# Designing a minibinder for a mycobacterial HMA domain

How can one small protein complement a surface that mixes charged arginines, aromatic rings and exposed strand backbone? That is the problem posed by the HMA domain of the manganese-exporting P-type ATPase from Mycobacterium leprae.

Target sequence: GRMRIQIEWVRSNPRRAVTVEEAIAKCNGVRVVHAYPRTGSVVVWYSPRCCDRQSILAAISGAAHVAA

Starting binder, 82 residues: SIKVDEGPTMSAKEAMKLLEKRIAEVEAKKKSAKLKSAIEKLNDAIEYLESLESLMIKQGETEGVGEVKDILKKAKKVLDSV

Predicted starting complex, target first:
């Protein structure tokens, strides 16, 4: 599976991009994650059997809390 | 704010073909007011293929990776030229 997530607080912020990448990479079933500060996009390739939308969104929420 | 897009996936060959199309759109629109929209589409296609390349490498799929690297390099040069 593939998911593209637009996260405006990542835009133009490489430090926040790395934080989001690291948080999502810890999720079970995530195969690849790239966060792009140039666009504010986060791209995730994942195994739908092991990982769902809520798990990834929870990781993003955690990353937003740490970055704040 | 967070916006999530999910959907069906495409092969590396399909993604390369889309990226070529987006490159051509940017090159053609360099002198027009529609350049911003073309750049956004080009960025999206680059992100798609670059992350797919990472997955291919992680899974040990090496066929076509050189071709993927070449078109990504070309796309990034076009992006840098605007």
């Amino acid at each position: 599976g593939r998911m593209r997530i637009q996260i405006e607080w990542v835009r133009s912020n490489p430090r926040r991009a790395v934080t989001v990448e690291e948080a999502i990479a810890k999720c079970n079933g995530v195969r690849v994650v790239h966060a792009y500060p140039r666009t504010g996009s986060v791209v995730v390739w994942y195994s739908p059997r092991c990982c769902d939308r809520q798990s990834i969104l929870a990781a993003i929420s955690g990353a937003a809390h740490v970055a704040a | 704010s967070i916006k999530v897009d999910e959907g069906p996936t495409m092969s590396a060959k399909e993604a390369m073909k889309l990226l070529e199309k987006r490159i051509a759109e940017v090159e053609a629109k360099k002198k027009s007011a529609k350049l911003k929209s073309a750049i956004e589409k080009l960025n999206d296609a680059i992100e798609y293929l670059e992350s797919l390349e990472s997955l291919m490498i992680k899974q040990g799929e090496t066929e076509g990776v050189g071709e993927v690297k070449d078109i990504l390099k070309k796309a990034k040069k076009v992006l840098d030229s605007v």

All structures and outcomes here are computed, so they are plausible but untested. Each round edits the template, meaning the best binder so far, and edits carry forward only when they come out ahead.

## Round 1

Q: Binder Asp5 and Asp44 both form salt bridges with target Arg4, and Asp5 also pairs with its backbone. What do D5T and D44G do?

A: The variant comes out far behind in the prediction, with no reliable placement. Lost charge pairing or a glycine-loosened helix could explain this.

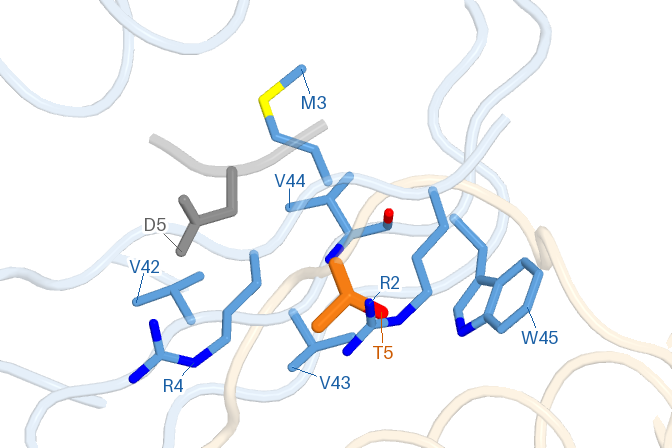
D5T overlaid on the template's pose near target Arg4, with the old side chain gray, the new orange and target residues blue. Throughout, dashed lines are the polar contacts of just the one model drawn; only those that persist from model to model count as bonds in the text.

## Round 2

Q: Binder Glu50 hydrogen-bonds to target Tyr36, Ser51 to target Trp45, and Gln59 grazes target Arg31. How do E50D, S51T and Q59E fare?

A: They fall far behind, and the pose is uncertain. Threonine's extra methyl may crowd position 51, though no edit is isolated.

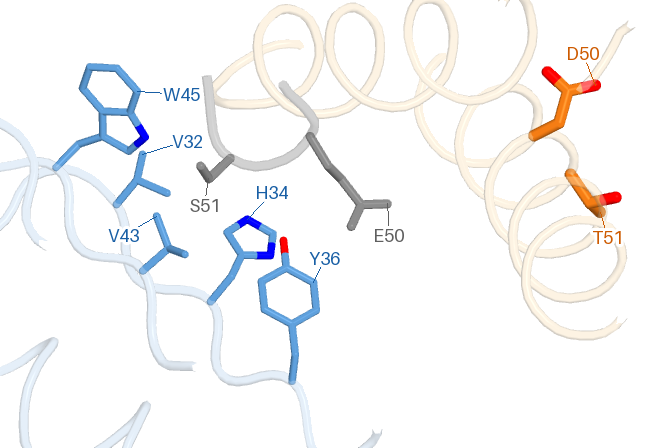
S51T and E50D overlaid on the template's pose near target His34, Tyr36 and Trp45.

## Round 3

Q: Binder Tyr48 rests against target Arg2 and Trp45, and Ser51 against target His34 and Val43. What follows from Y48F and S51V?

A: The prediction puts them far behind, without a dependable pose. Each removes a hydroxyl, and losing serine's bond to target Trp45 may matter.

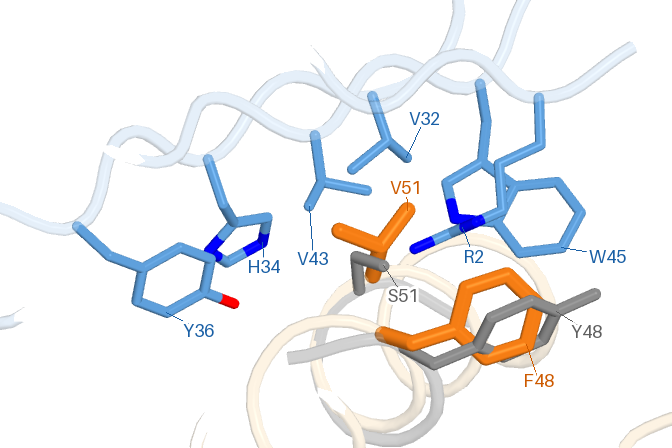
S51V and Y48F overlaid on the template's pose near target Arg2, Val43 and Trp45.

## Round 4

Q: Binder Asn43 touches target Thr39, while Ser54 contacts target Val32 and hydrogen-bonds to His34. What about N43W and S54L?

A: This pair comes out behind, and its placement is unclear. Both side chains grow, perhaps beyond the available space.

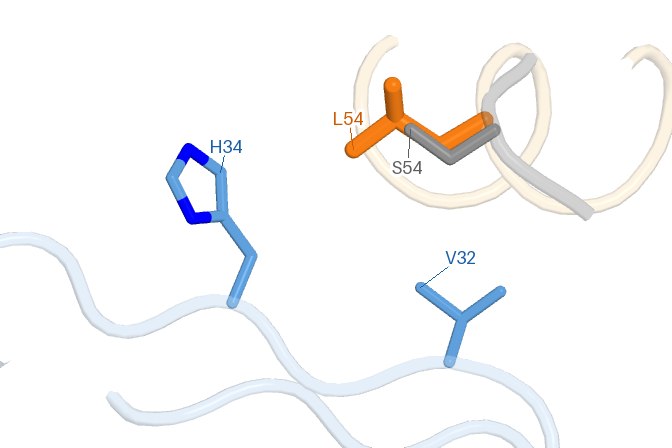
S54L beside target Val32 and His34.

## Round 5

Q: Binder Glu6, in a loop, touches target Met3 and hydrogen-bonds to Tyr46; binder Tyr48 meets target Arg2 and Trp45. How do E6D and Y48F compare?

A: They land far behind, with no settled pose. The shorter acid may not reach its partner, or the tyrosine hydroxyl may be missed.

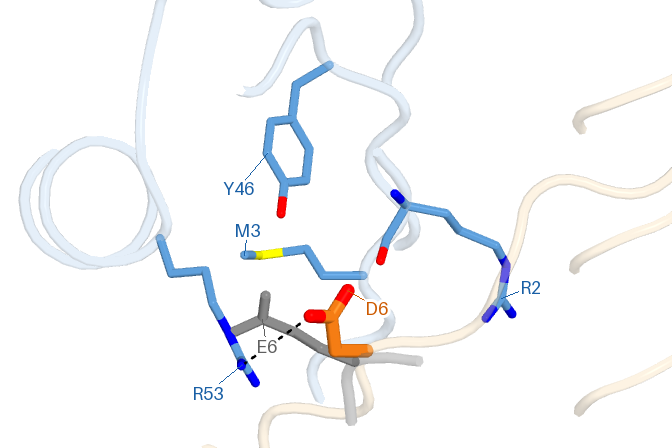
E6D near target Met3, Tyr46 and Arg53.

## Round 6

Q: D5Y and E50G replace the acids contacting target Arg4 and Tyr36, respectively. What happens?

A: The design comes out behind and cannot be placed reliably. Glycine removes a hydrogen-bonding side chain and may weaken the second helix, but either edit could contribute.

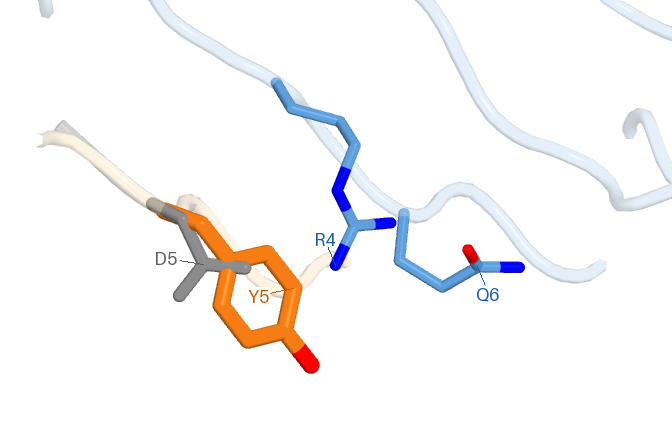
D5Y beside target Arg4 and Gln6.

## Round 7

Q: Binder loop residue Gly7 brushes target Arg2, and Ser51 bonds to target Trp45. Where do G7Y and S51I land?

A: Far behind in the prediction, with contacts unresolved. Isoleucine may be too bulky, and tyrosine may restrict the loop.

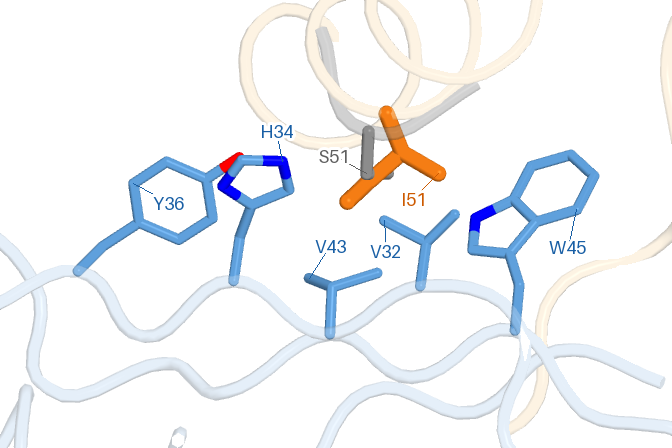
S51I among target His34, Val43 and Trp45.

## Round 8

Q: E6Q neutralizes the residue bonded to target Tyr46, while Y48F alters the ring against target Arg2 and Trp45. What results?

A: The variant finishes far behind, lacking a trustworthy pose. Y48F now appears in three setbacks, which casts suspicion on it without isolating it.

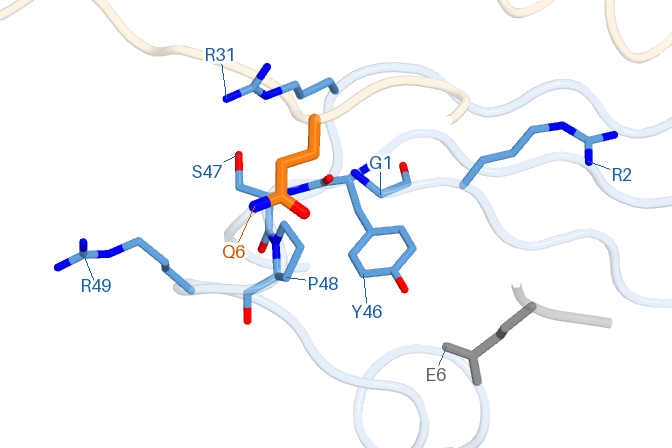
E6Q overlaid on the template's pose near target Arg2, Tyr46 and Arg49.

## Round 9

Q: Binder Ile2 touches target Ile7, and Asp44 pairs with target Arg4. What do I2L and D44E bring?

A: They come out ahead in the prediction and enter the template. Leu2 reaches target Ile60 as well as Ile7, while Glu44 keeps the salt bridge and lies against Arg4. Binder Glu47 gains a bridge to that arginine as Asp5 loses its own, and binder Ser1 loses a backbone bond to target Glu8. Better reach at either edited position may explain the gain.

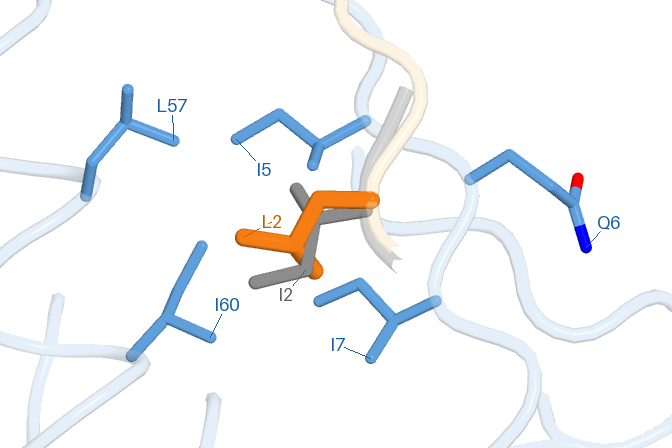
I2L near target Ile5, Ile7, Leu57 and Ile60.

## Round 10

Q: Binder Leu18 and Lys41, in the first and second helices, make no lasting target contact. Do L18D and K41N matter?

A: They come out far behind, with no clear placement. Contacts do not explain this; replacing leucine with a charge may disturb the fold.

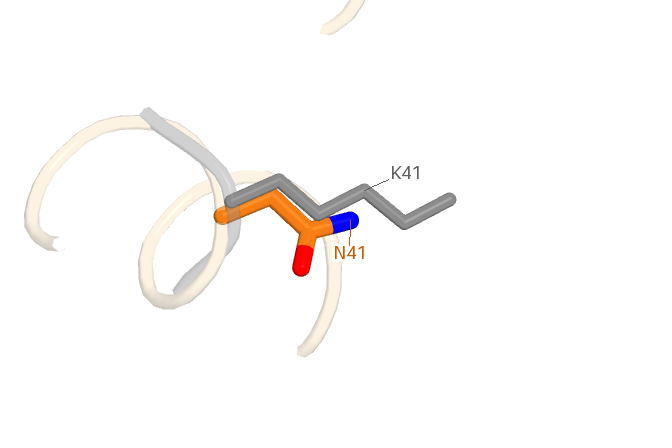
K41N overlaid on the template's pose, with no target residue close enough to draw.

## Round 11

Q: Binder Asp5 now holds target Arg4 through backbone alone, and Glu50 leans on target Tyr36. How do D5Y and E50D fare?

A: The prediction leaves them far behind. No dependable pose emerges to show why.

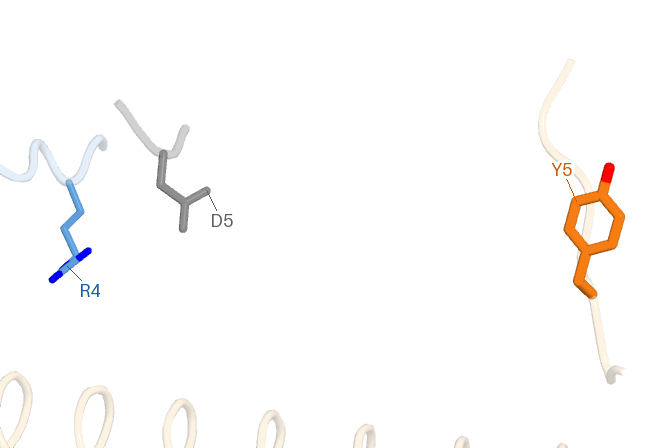
D5Y overlaid on the template's pose beside target Arg4.

## Round 12

Q: D5Y changes the strand residue paired with target Arg4, and K74R a third-helix lysine without steady target contact. What is the outcome?

A: The pair ends far behind. Its placement is uncertain, leaving the cause open.

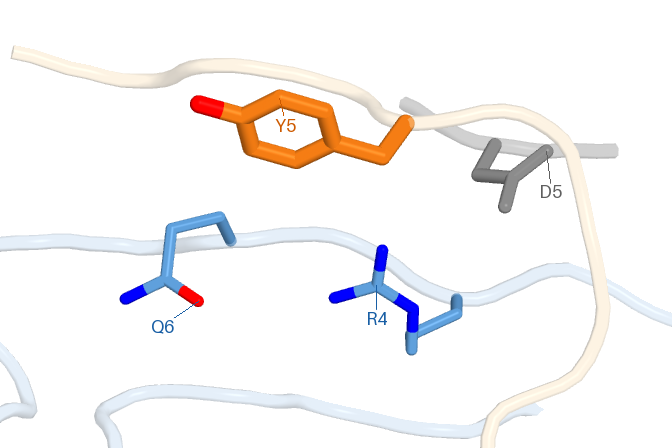
D5Y near target Arg4 and Gln6.

## Round 13

Q: Binder Ser37, in the second helix, has no steady target partner, while Asp5 pairs with target Arg4. What do D5Y and S37P do?

A: This design comes out far ahead and becomes the template. Tyr5 keeps the backbone bond and also rests against target Arg4, and binder Leu2 gains contact with target Ile5. Binder Glu47 loses its Arg4 bridge and a backbone hydrogen bond with target Tyr36, and binder Ser51 loses packing against target Trp45.

Aromatic rings suit arginine's flat charged group, yet D5Y fell behind with three other partners. Proline may shape the helix so that tyrosine helps, or may supply the gain itself.

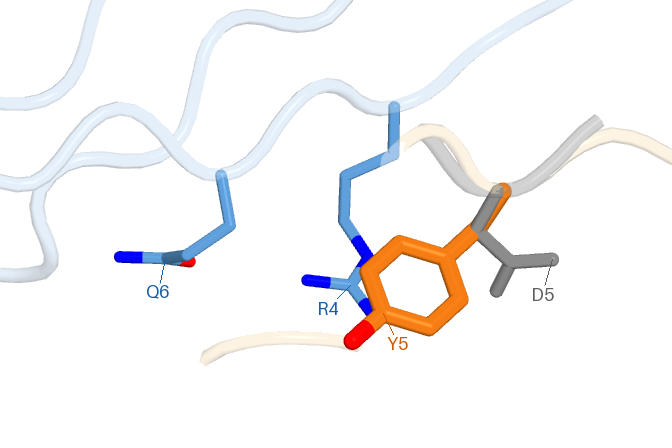
D5Y alongside target Arg4 and Gln6.

## Round 14

Q: Binder Ser54 contacts target Val32 and bonds to His34, while Gln59 skims target Arg31. What comes of S54A and Q59S?

A: They come out behind. Ala54 loses the hydrogen bond and only grazes both partners, whereas Ser59 still skims Arg31. The missing hydroxyl at 54 is the likelier cause.

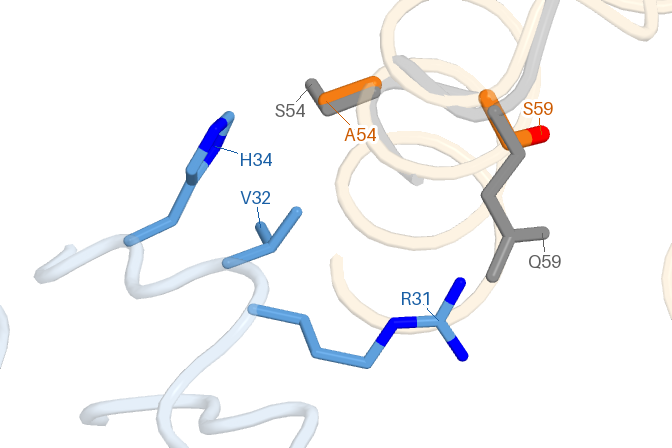
S54A and Q59S near target Arg31, Val32 and His34.

## Round 15

Q: Binder Glu44 bridges to target Arg4, and Glu47 touches target Tyr36 and hydrogen-bonds to Thr39. What about E44P and E47L?

A: The variant drops far behind, with no reliable pose. Both polar side chains disappear, and proline here probably distorts the helix.

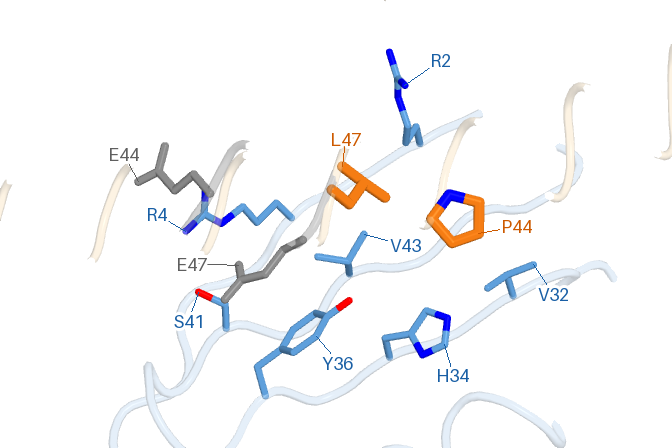
E47L and E44P near target Arg4, Tyr36 and Ser41.

## Round 16

Q: Binder Glu6 now bridges to target Arg53, Glu44 bridges to target Arg4, and Ser51 bonds to target Trp45. How do E6K, E44D and S51R compare?

A: The prediction places them far behind and settles on no pose. New positive charges may be repelled by this arginine-rich face, and Arg51 may not fit.

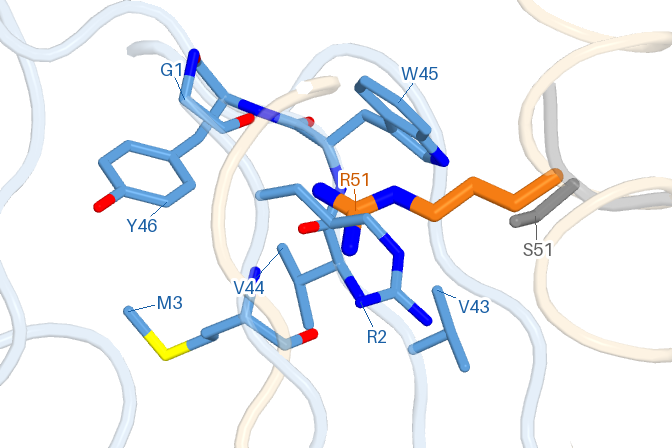
S51R overlaid on the template's pose near target Arg2, Val43 and Trp45.

## Round 17

Q: Binder Lys31 and Lys36 lack steady target contacts, and Glu50 hydrogen-bonds to target Tyr36. What follows from K31H, K36E and E50D?

A: The trio comes out ahead and joins the template. Asp50 both bonds to and rests against Tyr36. Reduced positive charge may also suit the target. Tyr5 and Asp50 together fell far behind in round 11, so their value appears to depend on the surrounding sequence.

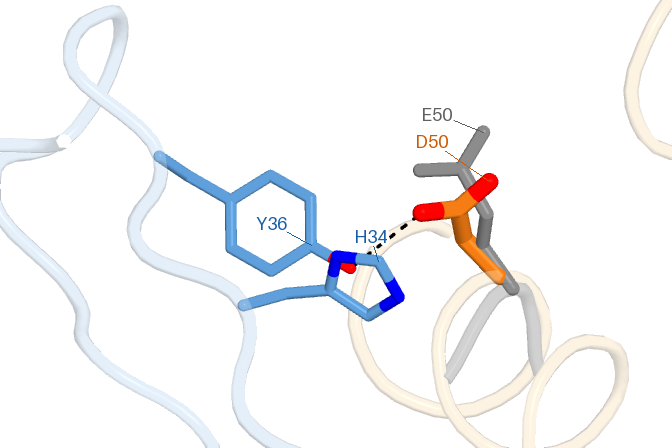
E50D beside target His34 and Tyr36.

## Round 18

Q: Binder Lys3 pairs backbones with target Gln6, Ser51 bonds to target Trp45, and Lys58 to the backbone of target Arg31. Where do K3I, S51D and K58E land?

A: They come out far behind, with placement unresolved. Aspartate may be costly to bury, and glutamate cannot donate lysine's hydrogen bond.

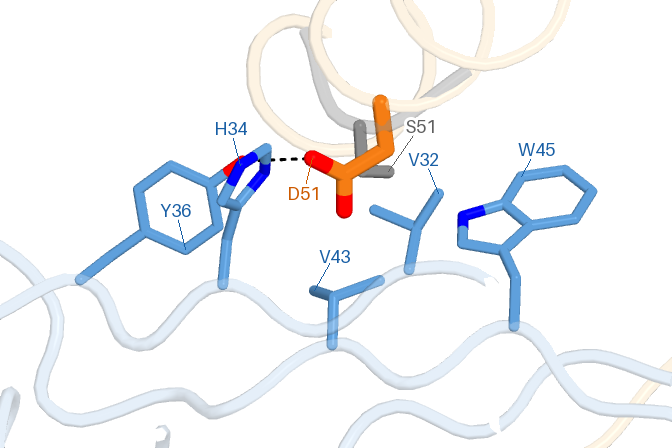
S51D among target His34, Val43 and Trp45.

## The best design

The round 17 design is best overall, far ahead of the start in the prediction. It carries I2L, D5Y, K31H, K36E, S37P, D44E and E50D.

Final sequence: SLKVYEGPTMSAKEAMKLLEKRIAEVEAKKHSAKLEPAIEKLNEAIEYLDSLESLMIKQGETEGVGEVKDILKKAKKVLDSV

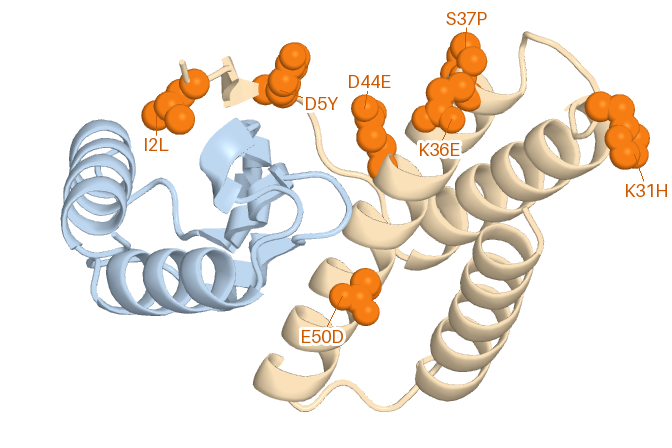
The final complex, with the target pale blue, the binder pale orange and side chains changed from the start as orange spheres.

## What this target wants

The predictions favor a short strand and a helix working together. Binder positions 3 and 5 pair backbones with target Gln6 and Arg4, leucine at 2 meets target Ile7 and Ile60, and glutamate at 6 reaches target Tyr46 and Arg53. Target Arg4 is met by glutamate at 44 and tyrosine at 5, the latter favored only alongside binder Pro37.

Along the helix, the favored pattern has acids at 47 and 50 around target Tyr36 and Thr39, tyrosine at 48 and leucines at 52 and 55 against target Trp45, and small hydrogen-bonding serines at 51 and 54.

The predictions argue against bulk or charge at 51, removing hydroxyls at 48 or 54, glycine or proline at 44, replacing binder Glu6, and a charge at binder position 18. Because every round combines edits, each of these preferences remains an inference.